Biochemist: One tyrosine catches my eye on the helical face of SirA, the Bacillaceae sporulation inhibitor of replication: an aromatic ring with a polar hydroxyl, near acidic residues. Here are the two starting sequences.
Target, SirA: MRTYEVYLMEEEVASSYFRREKLIYQLLIEYRMKRHLKETHLQKQVHYITRQLPISFIQRELLQAFSHYPHFFTHQETFVLEYPHKKSRASIKLTNSCITIEGDGNVDAETAFFEVLRKLDPCFLAVNYGTDEYGWLRPVKTRKFV
Starting binder, an 87-residue minibinder: MSEEEIEELFRRFHPYFQKKLLRRLLRRRDEFRRAGDEERARRAQRAIESLPEDIDRILREAIREFGVEFDEHVDEIADEVIERAPA

Computed backbone of the complex, before any changes:
């Protein structure tokens, strides 16, 4: 089973840290490890460099993309997508601060969720703490400040 | 403070402090413009433009000077950066 956290980064931070994403990841690792301690300064630092997720908007986009598909359903605040013929399953949970995606079997289900998210904003940063992998959902080689 | 401790603070605070310092530099630039202090406004603008290239040095110097409390001195650091910028 694969687990991802996705953060919506502040635009100036995303631009400034293009090709330096490891520095963002190192802060996110520390925050994940110490979340249970309610460390207020780590929470404030993460909040300062991220944007609050537009939960209602993302939910509408997920429904628009998948609601006609019979193996897409909701349970409480979690959406589940299954491709039984590919043995692929993923769930997506939205909070104010991050998105949690869990994938099982083939990667196609969580890839479908990533495809929706990448179209919404260039500043989504996905993190897989289990594999030490991180990256932008929209692969952009160069970003410029405005 | 040891070099290991400096590097730990550097990695942990890097994106947070750069944004914090950038926002202070922008505020100071705008304050100087409103006051008619065009020289300091130009210095602030140059500090803003060079910040991506300078941040590593600035952050390490700040940690060495102020220790673990360096992020409480962002206003002093911003003013120092502006004074060092070319006119």
């Amino acid at each position: 089973m694969r687990t991802y956290e996705v953060y919506l980064m502040e635009e100036e931070v995303a631009s400034s840290y293009f090709r330096r994403e490891k520095l963002i990841y190192q802060l996110l690792i520390e925050y994940r490890m110490k979340r249970h301690l309610k460390e207020t300064h780590l929470q404030k630092q993460v909040h300062y460099i991220t944007r609050q997720l537009p939960i209602s908007f993302i939910q509408r986009e997920l429904l628009q993309a998948f609601s006609h598909y019979p193996h897409f359903f909701t349970h409480q605040e979690t959406f589940v997508l299954e491709y039984p013929h590919k043995k692929s399953r993923a769930s997506i949970k939205l909070t104010n601060s991050c998105i949690t995606i869990e994938g099982d079997g083939n990667v196609d289900a969580e890839t479908a969720f990533f495809e929706v998210l990448r179209k919404l904003d260039p500043c989504f940063l996905a993190v897989n703490y289990g594999t030490d992998e991180y990256g932008w959902l929209r692969p952009v080689k160069t970003r410029k400040f405005v | 403070m040891s070099e290991e401790e400096i590097e730990e603070l550097f990695r942990r605070f890097h994106p947070y402090f750069q944004k914090k310092l950038l926002r202070r530099l922008l505020r100071r630039r705008d304050e100087f413009r409103r006051a008619g202090d065009e020289e300091r406004a130009r210095r602030a603008q140059r500090a803003i433009e060079s910040l991506p290239e300078d941040i590593d040095r600035i952050l390490r110097e700040a940690i060495r000077e102020f220790g673990v409390e360096f992020d409480e001195h962002v206003d002093e650091i911003a003013d120092e950066v502006i004074e060092r910028a070319p006119a």
What should a binder bring to that site?

Structural biologist: That residue is the target's Tyr17. Around it lie the target's Glu10 and Glu12, greasy Leu23 and Ile49, and a helix carrying Leu42, Gln45 and Tyr48. The binder's helix 1 covers most of this. Both the structures and the effects we discuss come from computed interface scores; no experiment stands behind them.

Biochemist: I would like to ask, if you don't mind, whether Arg12→Leu, Tyr16→Trp and Gln18→Leu, all in helix 1, are together bad news for the binding of the binder.

Structural biologist: Yes, bad news by a wide margin, the model predicts. In the parent sequence, Arg12 lies against the target's Leu42 but near its like-charged Lys34, Tyr16 covers Gln45 and Tyr48, and Gln18 hydrogen-bonds to Tyr17. The variant can't be placed reliably, so its new contacts are unknown. Perhaps tryptophan is too large for tyrosine's place, but three mutations came together. The parent sequence stays.

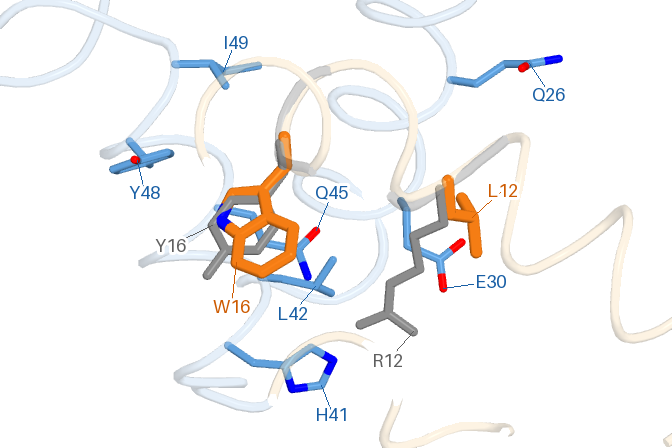
Close-up of Arg12→Leu and Tyr16→Trp, old side chains gray, new ones orange and target residues blue, including Leu42, Gln45 and Tyr48. Throughout, dashed lines are the polar contacts of just the one model drawn; a bond that most other predictions lack is treated as absent in the text.

Biochemist: Is the Phe13→Val, Gln18→Val, Lys20→Phe variant, again in helix 1, a weaker or stronger partner for the target?

Structural biologist: Much weaker, it appears from the prediction. Phe13 had rested on the target's Gln45, Gln18 had bonded to Tyr17, and Lys20 had lain along Tyr48. The model settles on no trustworthy replacement. Valine may simply be too small to cover Gln45 as phenylalanine does, though the three effects can't be separated. We keep the parent sequence.

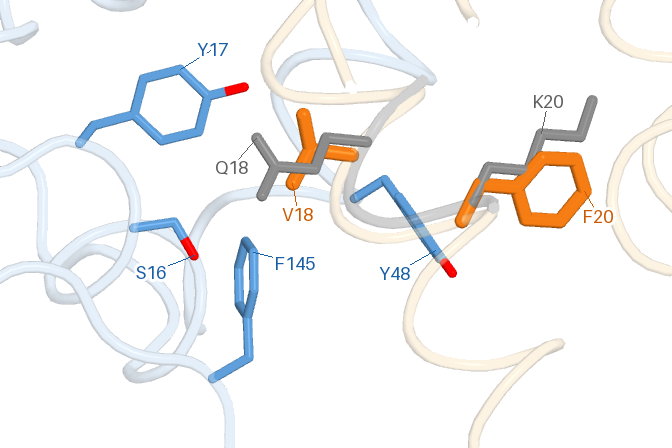
Close-up of Gln18→Val and Lys20→Phe with the target's Ser16, Tyr17, Tyr48 and Phe145.

Biochemist: Would ordering Leu22→Phe, a single mutation in helix 1, give me a better binder than I have now?

Structural biologist: No, a much worse binder, as modelled. Leu22 only grazes the target's Glu12, and the variant has no dependable docked position. The likely problem is size: a bulky ring where there may be little room. The parent sequence is unchanged.

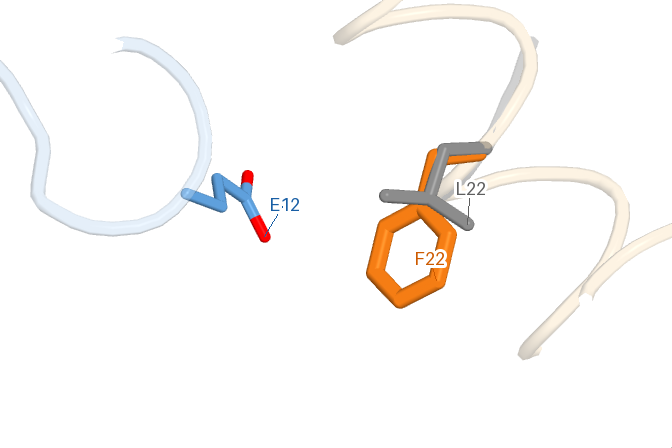
Close-up of Leu22→Phe, laid onto the earlier pose, with the target's Glu12.

Biochemist: Categorise Phe13→Leu with Lys19→Arg: affinity-enhancing, affinity-reducing, or affinity-neutral.

Structural biologist: Affinity-reducing, strongly so in the prediction. Lys19 is a busy helix 1 residue: it forms a salt bridge with the target's Glu10, touches Glu12, Val13 and Tyr48, and its side chain hydrogen-bonds to Tyr48's backbone. Arginine keeps the charge, so lost charge is no explanation; its greater bulk may be, or leucine's smaller reach toward Gln45. The pose is too uncertain to say which. Neither mutation is kept.

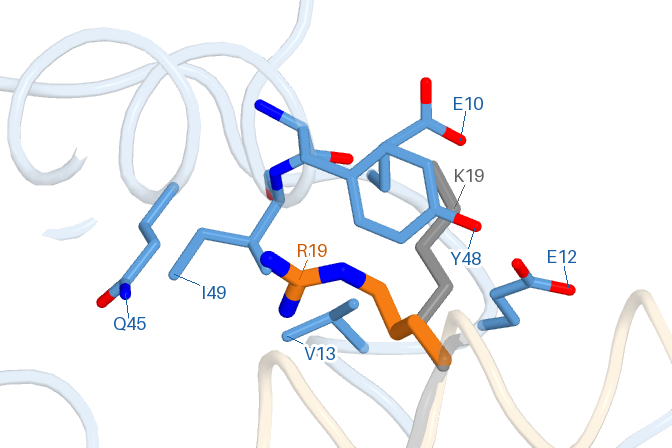
Close-up of Lys19→Arg, laid onto the earlier pose, with target residues including Glu10, Glu12, Val13 and Tyr48.

Biochemist: Would swapping the parent sequence for the Asp71→Glu variant, changed in helix 3, improve our hit against the target?

Structural biologist: Yes, a predicted improvement. Asp71 has no steady contact with the target, while Glu71 just reaches His41. The charge is the same and the side chain longer, so extra reach is a plausible reason. Glu71 joins the parent sequence.

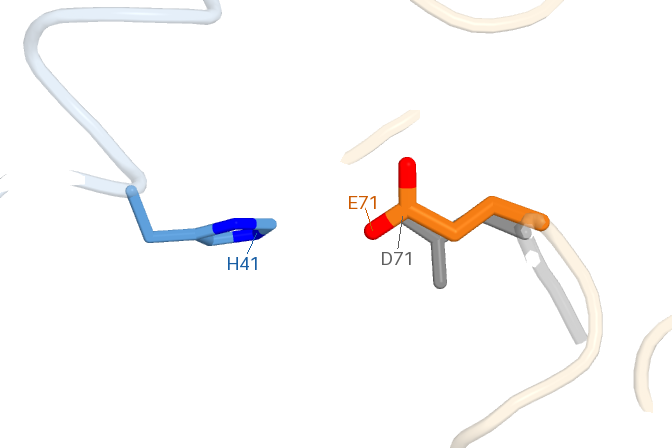
Close-up of Asp71→Glu with the target's His41.

Biochemist: May I ask whether Asp56→Ser in helix 2, together with Glu71→Gln, is bad news for binding?

Structural biologist: Yes, very bad news in the prediction. Asp56 forms a salt bridge with the target's Arg20, and Glu71 lightly touches His41. No reliable pose shows what follows. Serine has no charge to offer Arg20, which may be the main loss, but glutamine also removes a charge, so the blame is unresolved. The parent sequence keeps Asp56 and Glu71.

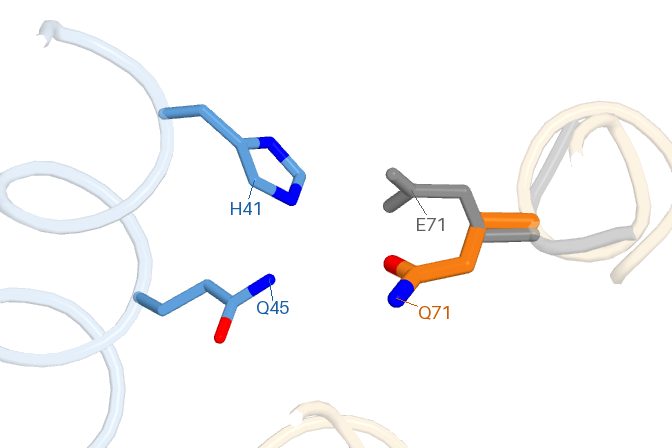
Close-up of Glu71→Gln, laid onto the earlier pose, with the target's His41 and Gln45.

Biochemist: Is the variant with Phe13→Met and Gln18→Phe a weaker or stronger partner?

Structural biologist: Stronger, it appears from the model. Met13 keeps the contact with the target's Gln45 but gives up one with His41. Phe18 loses glutamine's hydrogen bond to Tyr17, yet lies against both Tyr17 and Ser16, and the binder's Pro15 gains Ile24. Aromatic contact with Tyr17 may more than repay the lost bond, though the pair was only tested together. Both mutations are carried forward.

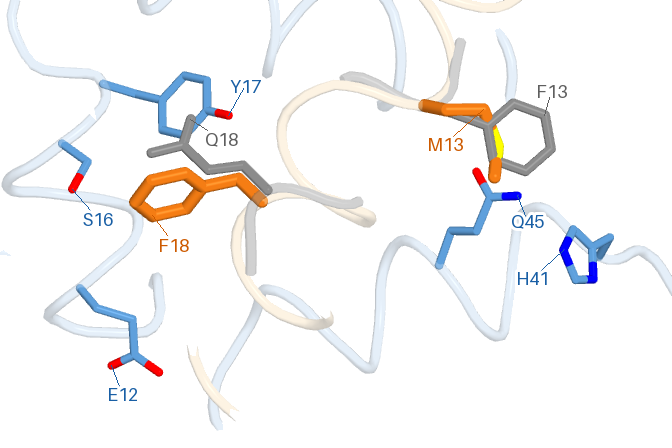
Close-up of Gln18→Phe and Phe13→Met with the target's Glu12, Ser16, Tyr17, His41 and Gln45.

Biochemist: Would ordering Asp56→Trp, alone, give me a better binder?

Structural biologist: No, a far worse one, by prediction. Asp56 pairs with the target's Arg20. Tryptophan is large and uncharged, so it can't replace that salt bridge, probably the reason here, although the variant's own pose is unclear. Asp56 stays.

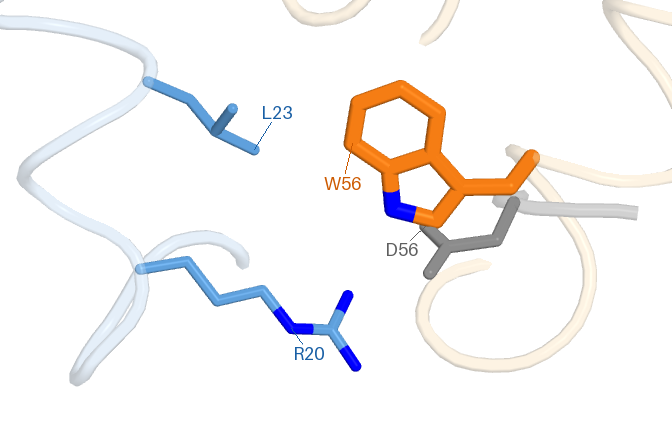
Close-up of Asp56→Trp with the target's Arg20 and Leu23.

Biochemist: Categorise Arg12→Tyr, Lys19→Tyr and Lys20→Asp, taken together in helix 1.

Structural biologist: Affinity-reducing, by a large predicted margin. Yet the contacts look busy. Tyr12 still touches the target's Glu30 and Leu42, Tyr19 hydrogen-bonds to Glu10 and spreads onto Ile49, and Asp20 hydrogen-bonds to Tyr48. What disappears is Lys19's salt bridge with Glu10 and the binder's Arg23 salt bridge with Glu12. Removing three positive charges beside an acidic patch is a reasonable suspect. The parent sequence remains.

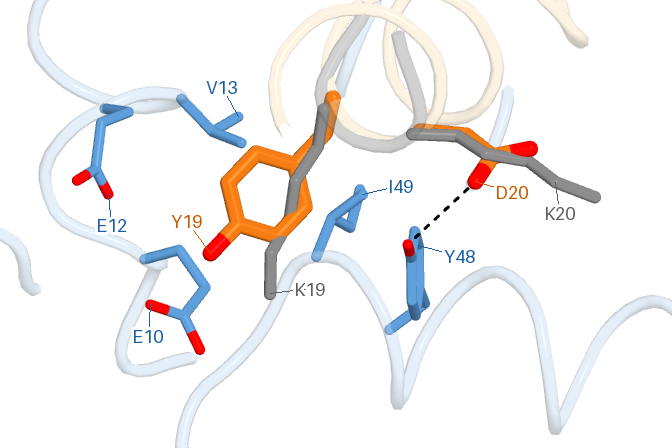
Close-up of Lys19→Tyr and Lys20→Asp with the target's Glu10, Glu12, Val13, Tyr48 and Ile49.

Biochemist: Would swapping the parent sequence for the Arg12→Pro, Leu22→His, Glu71→Tyr variant improve our hit?

Structural biologist: No, a severe setback, the model expects. Pro12 trades the target's Glu30 and Leu42 for Leu27. His22 gains a hydrogen bond to Glu12, while Tyr71 loses the slight touch on His41. Proline is smaller and uncharged, so it may be a poor stand-in for arginine near Glu30, but the three changes are entangled. None is adopted.

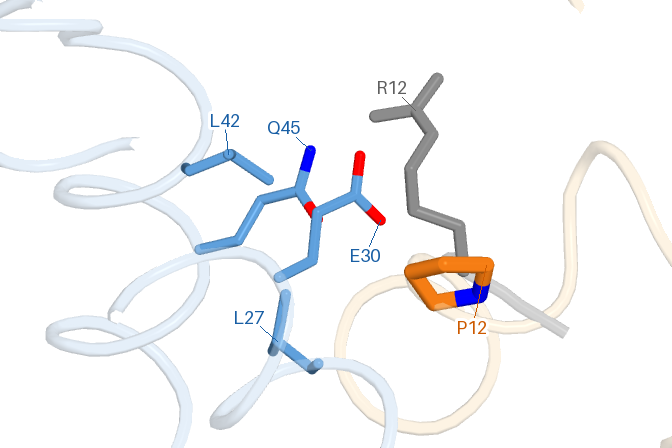
Close-up of Arg12→Pro with the target's Leu27, Glu30, Leu42 and Gln45.

Biochemist: Might Lys19→Arg with Asp56→Glu be bad news for the binding?

Structural biologist: Yes, decidedly bad news, according to the prediction. The contacts don't explain it. Arg19 bridges both Glu10 and Glu12 of the target and still hydrogen-bonds to Tyr48's backbone; Glu56 keeps its salt bridge with Arg20; and the binder's Leu22 gains Phe145. Charge is preserved at both positions, so a contact count misleads here. The parent sequence holds.

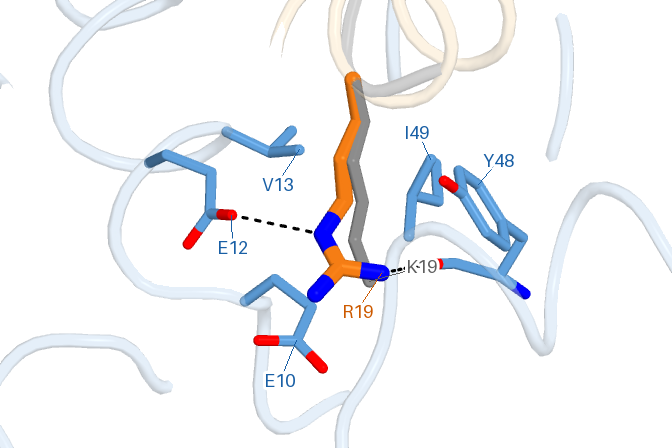
Close-up of Lys19→Arg with the target's Glu10, Glu12, Val13, Tyr48 and Ile49.

Biochemist: Is the Tyr16→Glu variant, a single change in helix 1, a weaker or stronger partner?

Structural biologist: Much weaker, it appears in the model. Tyr16 lies over the target's Gln45 and Tyr48. Glutamate lacks the aromatic ring and adds a charge, so it probably covers them poorly, though its pose can't be trusted. Tyr16 is retained.

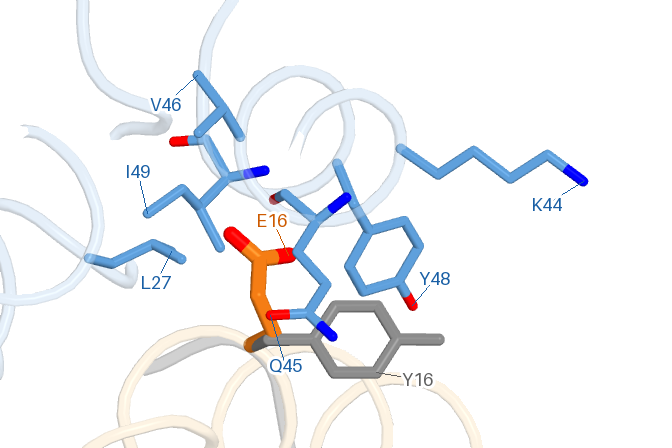
Close-up of Tyr16→Glu, laid onto the earlier pose, with target residues including Gln45 and Tyr48.

Biochemist: Would ordering Met13→Leu, His14→Met and Arg23→Leu give me a better binder?

Structural biologist: No, a much worse binder is predicted. His14 hydrogen-bonds to the target's Tyr17 through both backbone and side chain and also touches Leu23; Arg23 forms salt bridges with Glu10 and Glu12; Met13 covers Gln45. The new arrangement is unresolved. Methionine can't match histidine's polar side chain, a possible cause, but nothing isolates it. All three residues stay as they were.

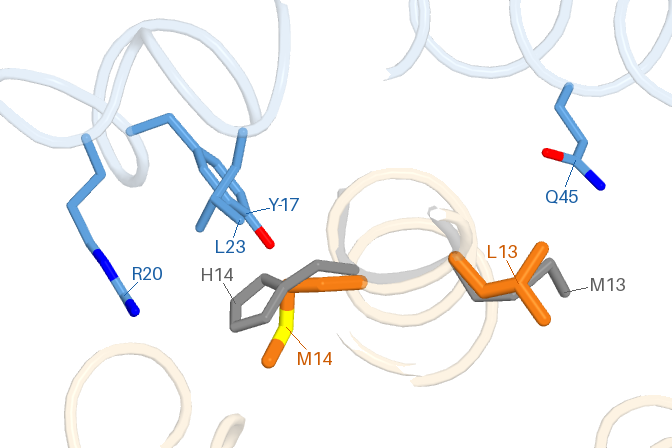
Close-up of His14→Met and Met13→Leu, laid onto the earlier pose, with the target's Tyr17, Arg20, Leu23 and Gln45.

Biochemist: Categorise Arg60→Tyr in helix 2 with His73→Arg and Pro86→Val in helix 3.

Structural biologist: Affinity-enhancing, the model predicts. None of the three touches the target, before or after. Elsewhere, the binder's Arg12 gains Leu27 and Glu71 gains a hydrogen bond to Gln45. Those may contribute, but the contacts don't show how the mutations produce them. All three enter the parent sequence.

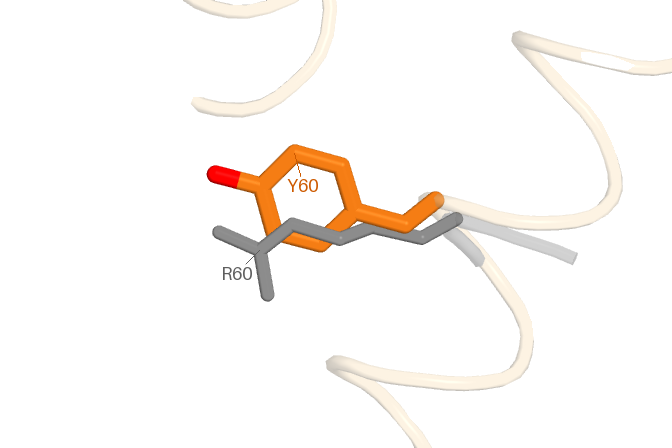
Close-up of Arg60→Tyr, with no target residue close enough to be drawn.

Biochemist: Would swapping the parent sequence for the Glu8→Asp, Arg23→Glu variant improve our hit?

Structural biologist: No, it's a lateral change in the prediction. Residue 8 doesn't touch the target in either form. Arg23 gives up its salt bridge with Glu12, while Glu23 hydrogen-bonds to Tyr48; one may offset the other. The parent sequence keeps Glu8 and Arg23.

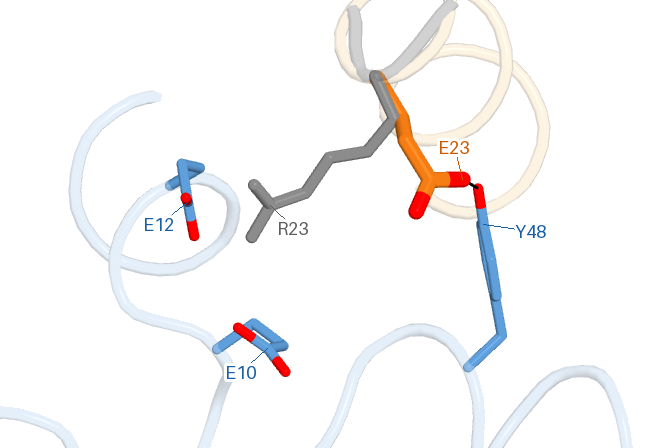
Close-up of Arg23→Glu with the target's Glu10, Glu12 and Tyr48.

Biochemist: And is Glu8→Asn with Lys19→Glu bad news for the binder?

Structural biologist: Yes, very bad news, as computed. The binder docks differently: Glu19 now meets the target's His75 and Gln76, not Glu10, Val13 and Tyr48. A negative charge would probably be repelled by Glu10, consistent with the shift. Residue 8 still makes no contact. Neither mutation is accepted.

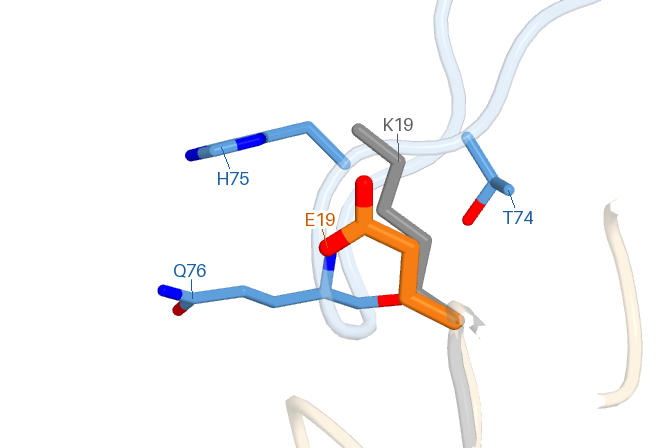
Close-up of Lys19→Glu, the old binder laid onto the new pose, with the target's Thr74, His75 and Gln76.

Biochemist: Which sequence stands as the overall best, then?

Structural biologist: The one carrying Phe13→Met, Gln18→Phe, Arg60→Tyr, Asp71→Glu, His73→Arg and Pro86→Val. It is predicted to be far better than the starting binder.
Best binder: MSEEEIEELFRRMHPYFFKKLLRRLLRRRDEFRRAGDEERARRAQRAIESLPEDIDRILYEAIREFGVEFEERVDEIADEVIERAVA

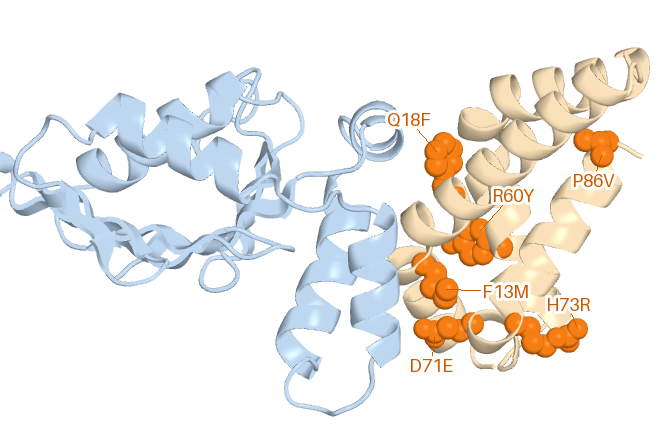
The whole complex, target pale blue and binder pale orange, with side chains that differ from the start as orange spheres.

Biochemist: So what does this target want from a binder?

Structural biologist: The predictions favor a helix 1 that carries most of the interface. Keep lysine at 19, facing Glu10 and Tyr48: tyrosine, glutamate and even arginine all came in losing combinations. Keep tyrosine at 16 over Gln45 and Tyr48; glutamate fails there alone. Histidine at 14 and phenylalanine at 18 suit Tyr17, though neither is proven in isolation. Methionine serves at 13, where leucine and valine appeared only in losing sets.

Arginine at 12 reaches Glu30, Leu42 and Gln45, and its replacements all sat in losing groups. Leave leucine at 22, since phenylalanine alone is predicted to be harmful. Position 23 looks more tolerant, at least of glutamate. On helix 2, keep aspartate at 56 for Arg20; tryptophan clearly fails in the model. On helix 3, glutamate at 71 is favored over aspartate. Avoid bulk at 22, negative charge at 19, and the assumption that a longer list of contacts means a better predicted binder.